Q: What stands out on the rhodanese-like domain-containing protein from a Saprospiraceae bacterium is a phenylalanine in a surface loop, sitting between two tyrosines with only a serine to interrupt them. How does a nanobody engage it? Here are the two chains, each numbered straight through from its first residue.
Target sequence: MDSTCVIPRWQLLKQDLINLDADAFLQAVEQHKNAVLLDVRTKQEFDSGSLPGAKHLNYFSYSFLDELEQLDRSRTYFLFCRTGRRSVRAGILMKNWGFQKLVHLDGGLTALPKSLADL
Starting nanobody: QVQLVESGGGVVQPGRSLRLSCAASGSTDDIESMGWYRQAPGKQRELVASIPLDDGTKNYADSVKGRFTISRDNSKNTMYLQMNSLKPEDTAVYYCYAIAFNDESVYDVTRPVYWGQGTQVTVSS

This is the structural model for those sequences.
């Protein structure tokens, strides 16, 4: 614990989530048939390619929170964006709204092997 | 708080251009995305274009792709919508919006959405 320095807020936010590296994340997705793989990038980014089976929910939509309200909060959600910054913020908002089973892709799509990072 | 003021609306003939501006003031450091919605009489509000300030790509409705361009100045306090080849179906009130992420403390996290008052665009012969 660093009592003399202010820890950057995004690092503190990320610590409240379950973060998996690329290999562990992809393995966990395969093992959870009932889970939702949630891409929170923009529509343009999603249309250019995403992980197989991903659902899209644009974090930058003005209605993002209203759309989250329609989701089944009992399901498991695997969250990602390009680098992780948007998906960390989305994950914290979802956690505060009562979603209990959230898993974050640490580093986002840029952390994936090159063959997958350009999906 | 963030205040948004739109300008640049008006009445134009089909095929002409308009440029909308949205000036943001107040607590602008937390803004992470801005954009435009429009609402025609009797219709639902629809996204026109959006621009993330740091991460992500510009987003456009299919009905405006290739005709409209969203941009912002270097100060990141003013956003623009260049509207070319205007059609009668572009007639609407255009609303600027901004999305912020407020994380002033470890435990005080919110995502407010701010709206302008709207500016009328009318495309008619």
């Amino acid at each position: 614990m660093d009592s003399t320095c202010v820890i950057p807020r995004w690092q503190l936010l990320k610590q409240d989530l379950i973060n998996l590296d690329a290999d562990a994340f992809l393995q966990a997705v395969e093992q959870h048939k009932n889970a939702v793989l949630l891409d929170v990038r923009t529509k343009q980014e999603f249309d250019s390619g995403s992980l197989p089976g991903a659902k899209h929910l644009n974090y930058f939509s003005y209605s993002f929170l209203d759309e989250l309200e329609q989701l089944d909060r009992s399901r498991t959600y695997f969250l990602f964006c390009r680098t992780g910054r948007r998906s960390v913020r989305a994950g914290i908002l979802m956690k505060n709204w009562g979603f209990q089973k959230l898993v974050h892709l640490d580093g986002g799509l840029t952390a994936l092997p090159k063959s997958l990072a350009d999906l | 708080q963030v205040q948004l003021v739109e300008s640049g609306g008006g009445v134009v003939q089909p095929g002409r251009s308009l440029r909308l501006s949205c000036a943001a003031s107040g607590s602008t450091d937390d803004i992470e995305s801005m954009g435009w919605y429009r609402q025609a009489p009797g219709k639902q509000r629809e996204l026109v274009a959006s621009i993330p300030l740091d991460d992500g790509t510009k987003n456009y409705a299919d009905s405006v792709k290739g005709r409209f361009t969203i941009s912002r100045d270097n100060s990141k306090n003013t956003m623009y919508l260049q509207m070319n080849s205007l059609k009668p179906e572009d007639t609407a009130v255009y609303y600027c919006y901004a999305i912020a992420f407020n994380d002033e403390s470890v435990y005080d996290v919110t995502r407010p959405v701010y709206w302008g008052q709207g500016t009328q665009v009318t495309v008619s012969s």

A: That phenylalanine is the target's F60, in the loop Y59-F60-S61-Y62. Around it lie helices carrying the arginines R85 and R89 and the greasy residues L65, I92 and L93. In the starting design, E32 and S33 of CDR1, P52 of CDR2 and I99 of CDR3 all touch F60. E32 also pairs with the target's R89, and the binder's R111, in CDR3, holds the loop. Every structure and every effect on binding described here is computed, read from a model's scoring of the predicted interface, not measured. The starting design is the first reference.

Q: Take R111F first. What does R111 do before the substitution?

A: R111 hydrogen-bonds to the backbone of the target's Y59 and S61, and its side chain lies against Y59, F64, L65 and L93. With phenylalanine there, predicted affinity is much lower, and the reference stays as it is. The model no longer settles on a dependable placement, so there are no new contacts to read. A likely reason is that phenylalanine can cover greasy surface but cannot replace the arginine's hydrogen bonds.

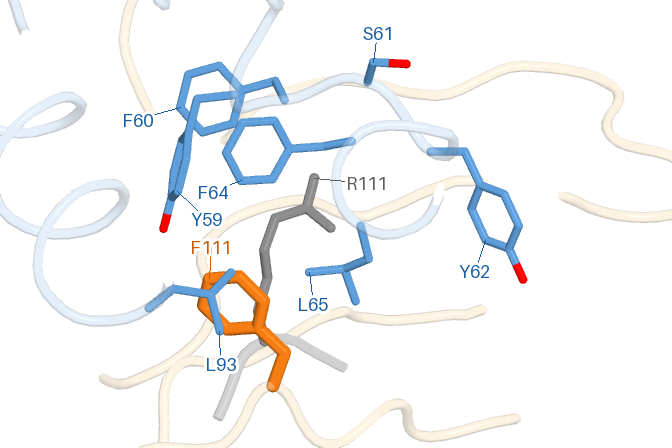
Close-up of R111F, with the old side chain in gray, the new one in orange and the target's Y59, F60, S61, Y62, F64, L65 and L93 in blue. These views use one predicted model apiece and draw its polar contacts as dashes; only those that persist from model to model count as bonds in the text.

Q: Next is I99V, also in CDR3. What is at stake there?

A: I99 rests on the target's F60. Shortening it to valine leaves predicted affinity essentially unchanged, so the reference keeps its isoleucine. V99 only grazes F60, while D55 in CDR2 gains a salt bridge with the target's R82. That new ion pair may offset the thinner contact, though this is an inference.

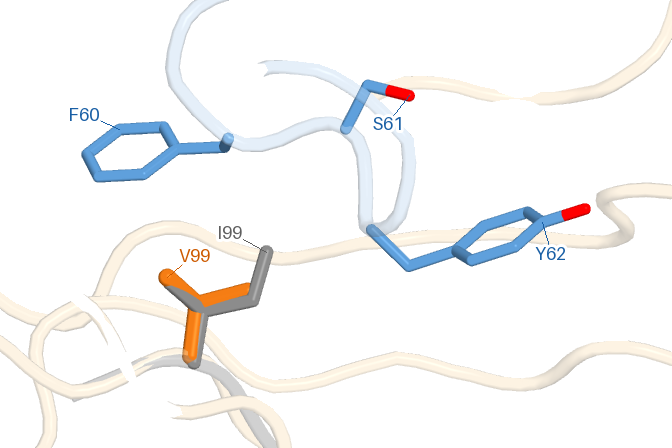
Close-up of I99V beside the target's F60, S61 and Y62.

Q: And I99M, at the same position?

A: The starting point is the same: isoleucine against the target's F60. The predicted effect of methionine is negative, plainly so, and the reference is retained. Yet M99 touches more of the loop, reaching F60, S61 and Y62, and D55 gains a salt bridge with R82 and a hydrogen bond to T83. The one listed loss is R111's contact with the target's L65. The contacts therefore don't account for the drop; they show only that touching more residues need not mean a better prediction.

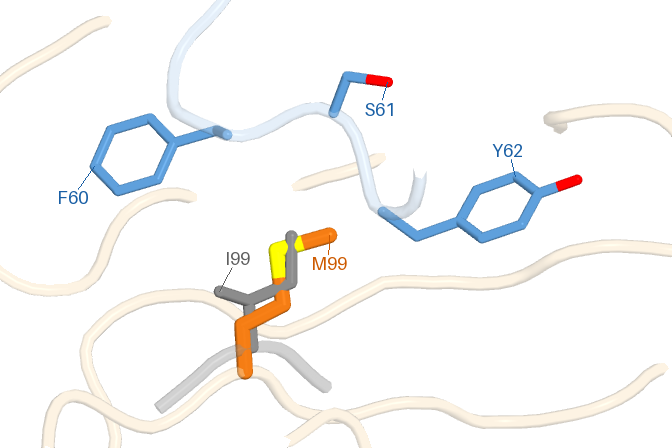
Close-up of I99M beside the target's F60, S61 and Y62.

Q: Moving to CDR2, what about P52T?

A: P52 sits against the target's F60. Predicted affinity is about the same with threonine, and the reference does not change. T52 still touches F60. Elsewhere, E32 loses its hydrogen bond and its packing with the target's Y59, and D55 trades its salt bridge with R86 for one with R82. Keeping the F60 contact may be why so little changes, since threonine is also a small side chain.

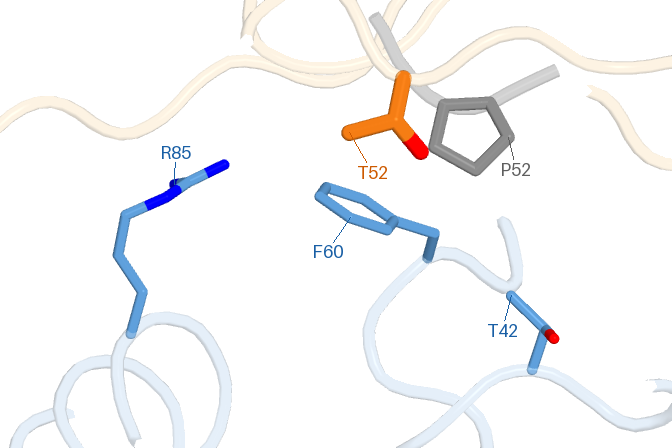
Close-up of P52T, with the target's T42, F60 and R85.

Q: Consider E32T in CDR1. What does the glutamate contribute?

A: E32 hydrogen-bonds to the target's Y59, lies against Y59 and F60, and forms a salt bridge with R89. Predicted affinity falls a long way with threonine, so E32 stays in the reference. No trustworthy pose emerges, which leaves the new contacts unknown. The likely cause is the lost negative charge: threonine is polar but cannot pair with an arginine.

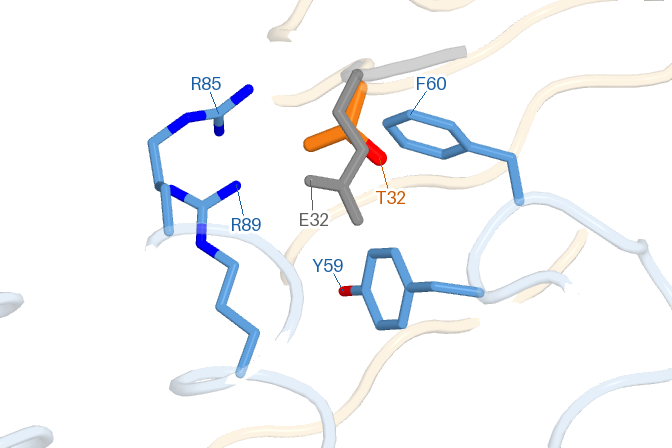
Close-up of E32T laid onto the earlier design's pose, with the target's Y59, F60, R85 and R89.

Q: What of V113Q, near the end of CDR3?

A: V113 packs against the target's Y62. The predicted effect of glutamine is strongly negative, and the reference keeps valine. Here too the model fails to commit to a binding pose, so nothing can be said about what Q113 touches. Plausibly, a longer, polar side chain is a poor replacement for a small greasy one against this tyrosine.

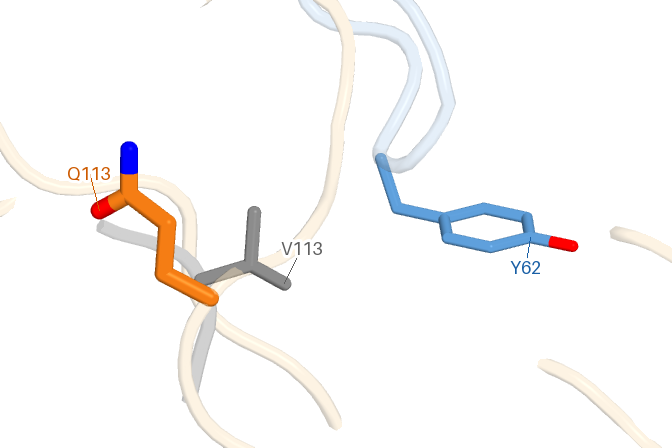
Close-up of V113Q laid onto the earlier design's pose, with the target's Y62.

Q: Back to CDR1 for E32W. Could a large aromatic work where the glutamate sits?

A: The glutamate's contacts are those already described: the target's Y59, F60 and R89. With tryptophan, predicted affinity is far lower, and the reference is unchanged. The predicted arrangement is too uncertain to read contacts from. Tryptophan offers plenty of aromatic surface for Y59 and F60 but no negative charge for R89, which again points, by inference, to the charge.

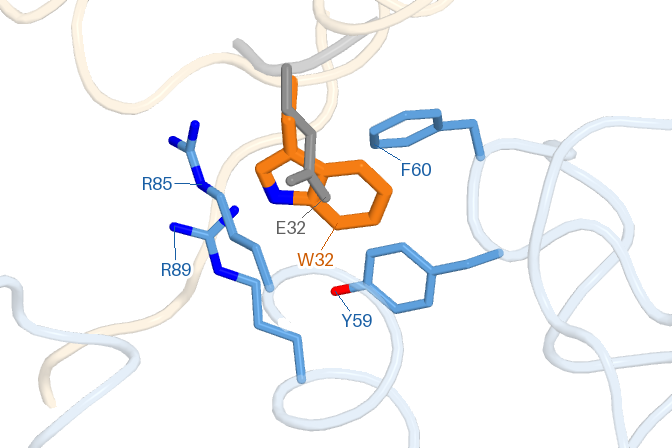
Close-up of E32W, with the target's Y59, F60, R85 and R89.

Q: One residue along is S33L. What does S33 touch?

A: It touches the target's F60 and nothing else. Predicted affinity rises with leucine, and S33L is carried forward into a new reference. L33 meets the same single residue, F60, so the list of partners does not grow. The probable gain is in quality, because a larger, greasy side chain suits a phenylalanine better than a small polar one.

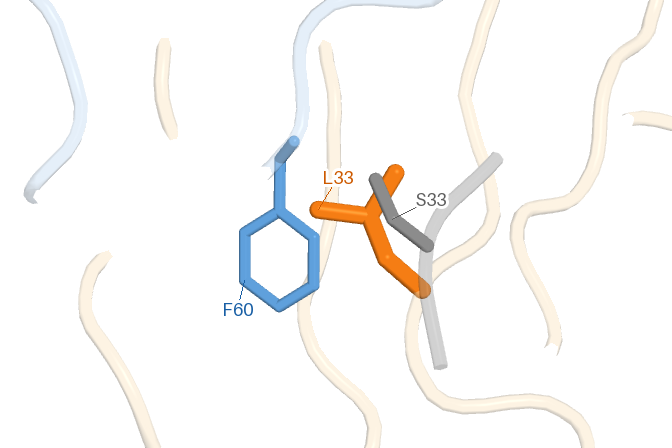
Close-up of S33L against the target's F60.

Q: Now L33R, tried on that new reference?

A: L33 lies against the target's F60. With arginine, predicted affinity is much lower, and the reference holds on to leucine. The model gives no reliable placement, so R33's contacts are unknown. Arginine is large too, so size alone is not enough here; the likely problem is a positive charge where a greasy side chain had been.

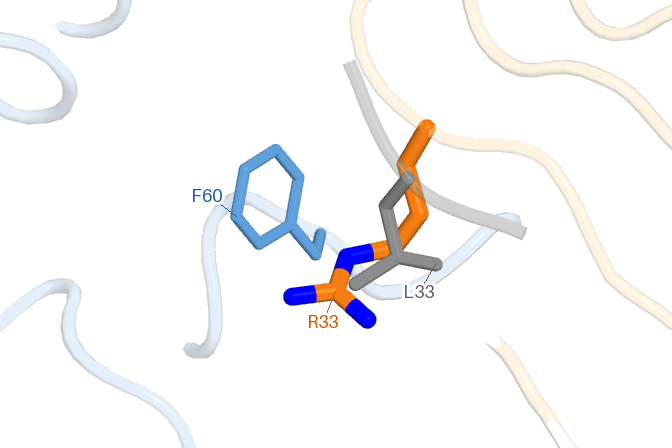
Close-up of L33R, with the target's F60.

Q: In CDR2, what does D54E change?

A: In the reference, D54 just grazes the target's R85. Predicted affinity stays level with glutamate, and D54 remains. E54 does make fuller contact with R85 and forms a salt bridge with it, as its extra length and matching charge would allow. That the prediction does not improve suggests this ion pair adds little on its own.

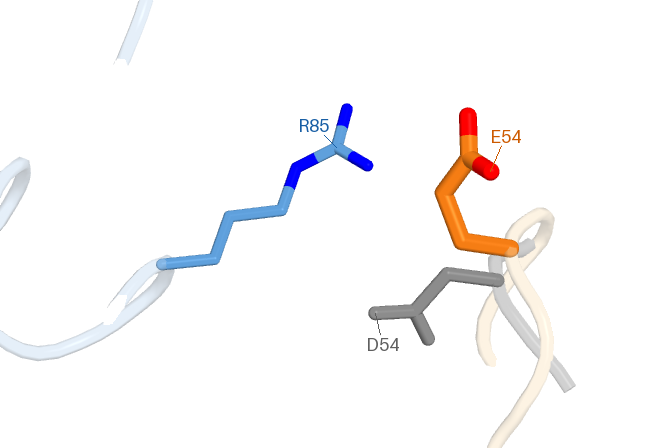
Close-up of D54E, with the target's R85.

Q: F101V trims a big aromatic in CDR3. What does F101 cover?

A: F101 lies across the target's L13, R89 and L93. Predicted affinity is about the same with valine, and the reference keeps phenylalanine. V101 touches only R89, and E32 loses its hydrogen bond to Y59 along with its packing on Y59 and R89. In return, D103 gains a salt bridge with R89, and V109 reaches L13. These gains may balance the losses, though the contacts cannot prove it.

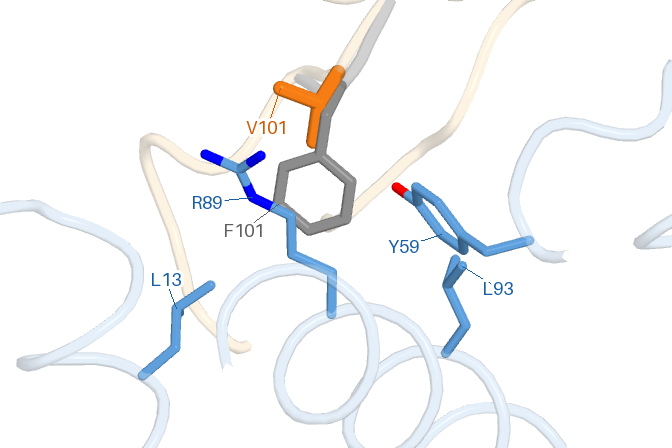
Close-up of F101V, with the target's L13, Y59, R89 and L93.

Q: What about D30S, at the edge of CDR1?

A: D30 has no lasting contact with the target. The substitution makes no real difference to predicted affinity, and the reference is kept. S30 has no lasting contact either, which fits a position that plays little direct part in the interface.

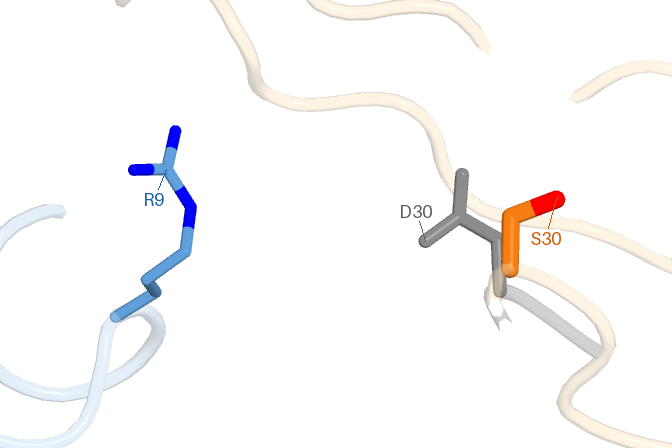
Close-up of D30S, with the target's R9.

Q: V113I returns to the residue facing the target's Y62. What does one more carbon do?

A: V113 packs on Y62 in the reference. Predicted affinity is lower with isoleucine, a plain drop, so valine stays. I113 still packs on Y62, so the contact survives and the listed partners do not explain the loss. Isoleucine is just as greasy as valine but bulkier, so limited room is a reasonable inference, and it would also fit the poor prediction for the longer glutamine.

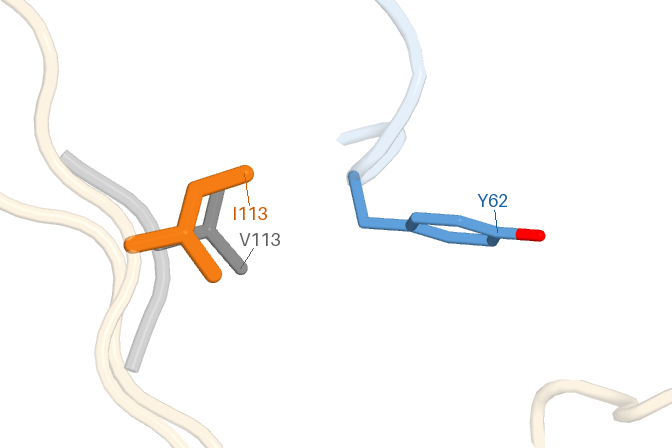
Close-up of V113I against the target's Y62.

Q: E104R reverses a charge in CDR3. What is E104 doing?

A: It makes no steady contact with the target. The predicted effect of arginine is positive, and E104R joins S33L in a new reference. The contacts do not explain the gain: R104 only brushes the target's R9, which carries the same positive charge and so is not an obvious partner.

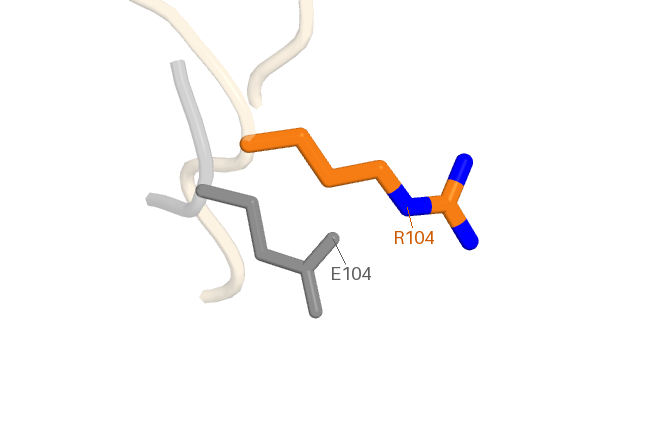
Close-up of E104R, with no target residue near enough to be drawn.

Q: E32A is tried on this reference. What is removed?

A: The glutamate's hydrogen bond to the target's Y59, its packing on Y59, F60 and R89, and its salt bridge with R89. Predicted affinity is far lower, and E32 stays. This time there are contacts to read. A32 still touches F60, F101 shifts onto Y59 and F60 while leaving L13 and L93, N59 lets go of T42, and D103 forms a salt bridge with R89. So R89 still has an acidic partner, but apparently not one that makes up for losing E32.

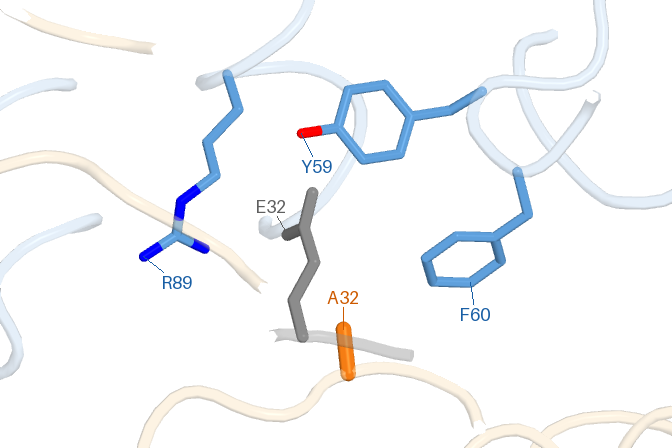
Close-up of E32A, with the target's Y59, F60 and R89.

Q: Then Y97L, at the start of CDR3. What does the tyrosine touch?

A: In this reference, Y97 merely skims the target's F60. Predicted affinity is higher with leucine, and Y97L is carried forward alongside S33L and E104R. L97 packs on the target's Y62. The gain comes despite two losses, E32's packing on R89 and I99's packing on F60. A compact greasy side chain against Y62 is the likely benefit.

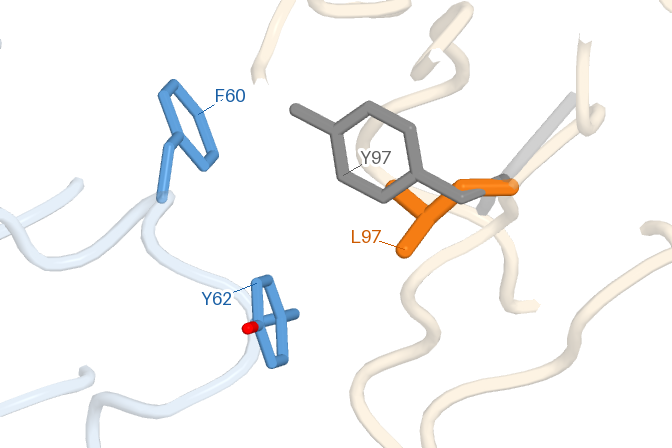
Close-up of Y97L, with the target's F60 and Y62.

Q: R111Y puts a different aromatic at position 111. What does the arginine hold in this reference?

A: The same as at the outset: hydrogen bonds to the backbone of the target's Y59 and S61, and packing on Y59, F64, L65 and L93. Predicted affinity drops sharply with tyrosine, and the reference stands. No dependable pose is found. Tyrosine has a polar group that phenylalanine lacks, yet it fares badly too, so the arginine's longer, charged side chain seems to be what matters.

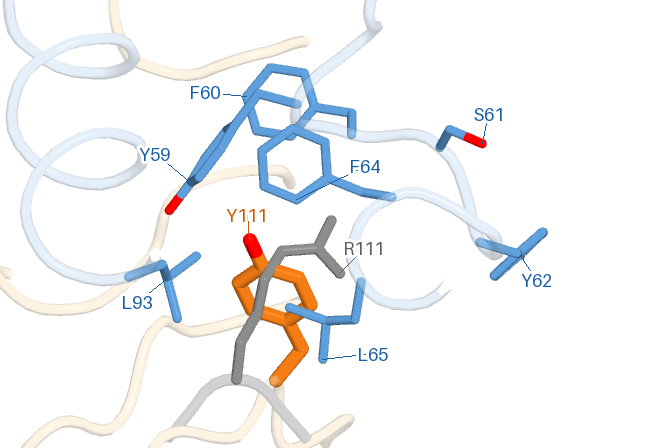
Close-up of R111Y, with the target's Y59, F60, S61, Y62, F64, L65 and L93.

Q: Which design comes out best overall?

A: The reference carrying S33L+E104R+Y97L. Its predicted affinity is much higher than the starting design's, and its modelled interface is confident.
Best design: QVQLVESGGGVVQPGRSLRLSCAASGSTDDIELMGWYRQAPGKQRELVASIPLDDGTKNYADSVKGRFTISRDNSKNTMYLQMNSLKPEDTAVYYCLAIAFNDRSVYDVTRPVYWGQGTQVTVSS

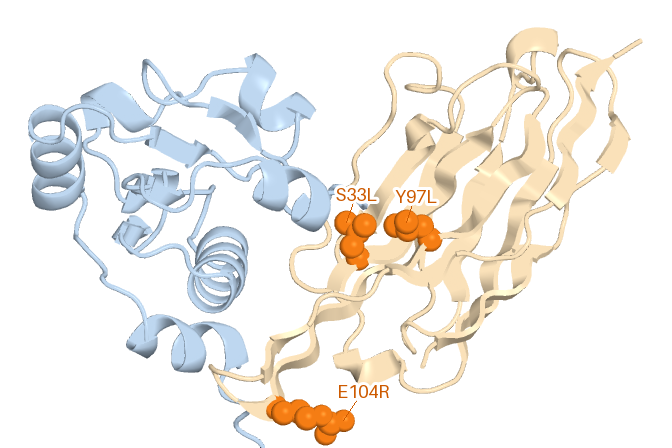
The whole final complex, with the target in pale blue, the binder in pale orange and the side chains that differ from the start as orange spheres.

Q: What, then, does this target want from a binder?

A: The predictions favor an acid at position 32 and an arginine at 111. In the final model, E32 pairs with the target's R85 and R89 and hydrogen-bonds to Y59, and threonine, tryptophan and alanine all do far worse there. R111 grips the loop backbone, and neither aromatic replaces it.

Around the loop, they favor greasy side chains of the right size: leucine at 33 against F60, leucine at 97 against Y62, and valine at 113, also against Y62. Arginine at 33 and glutamine at 113 are to be avoided, and even isoleucine at 113 costs something. At 99, isoleucine and valine score alike, while methionine is worse.

Other positions look forgiving in the single changes tried: threonine at 52, glutamate at 54, valine at 101 and serine at 30 are all roughly neutral. Arginine is favored over glutamate at 104, for reasons the contacts leave open. D103 also looks important, with a salt bridge and a backbone hydrogen bond to the target's R9, but no variant tests it. Whether any of these designs truly binds remains unknown.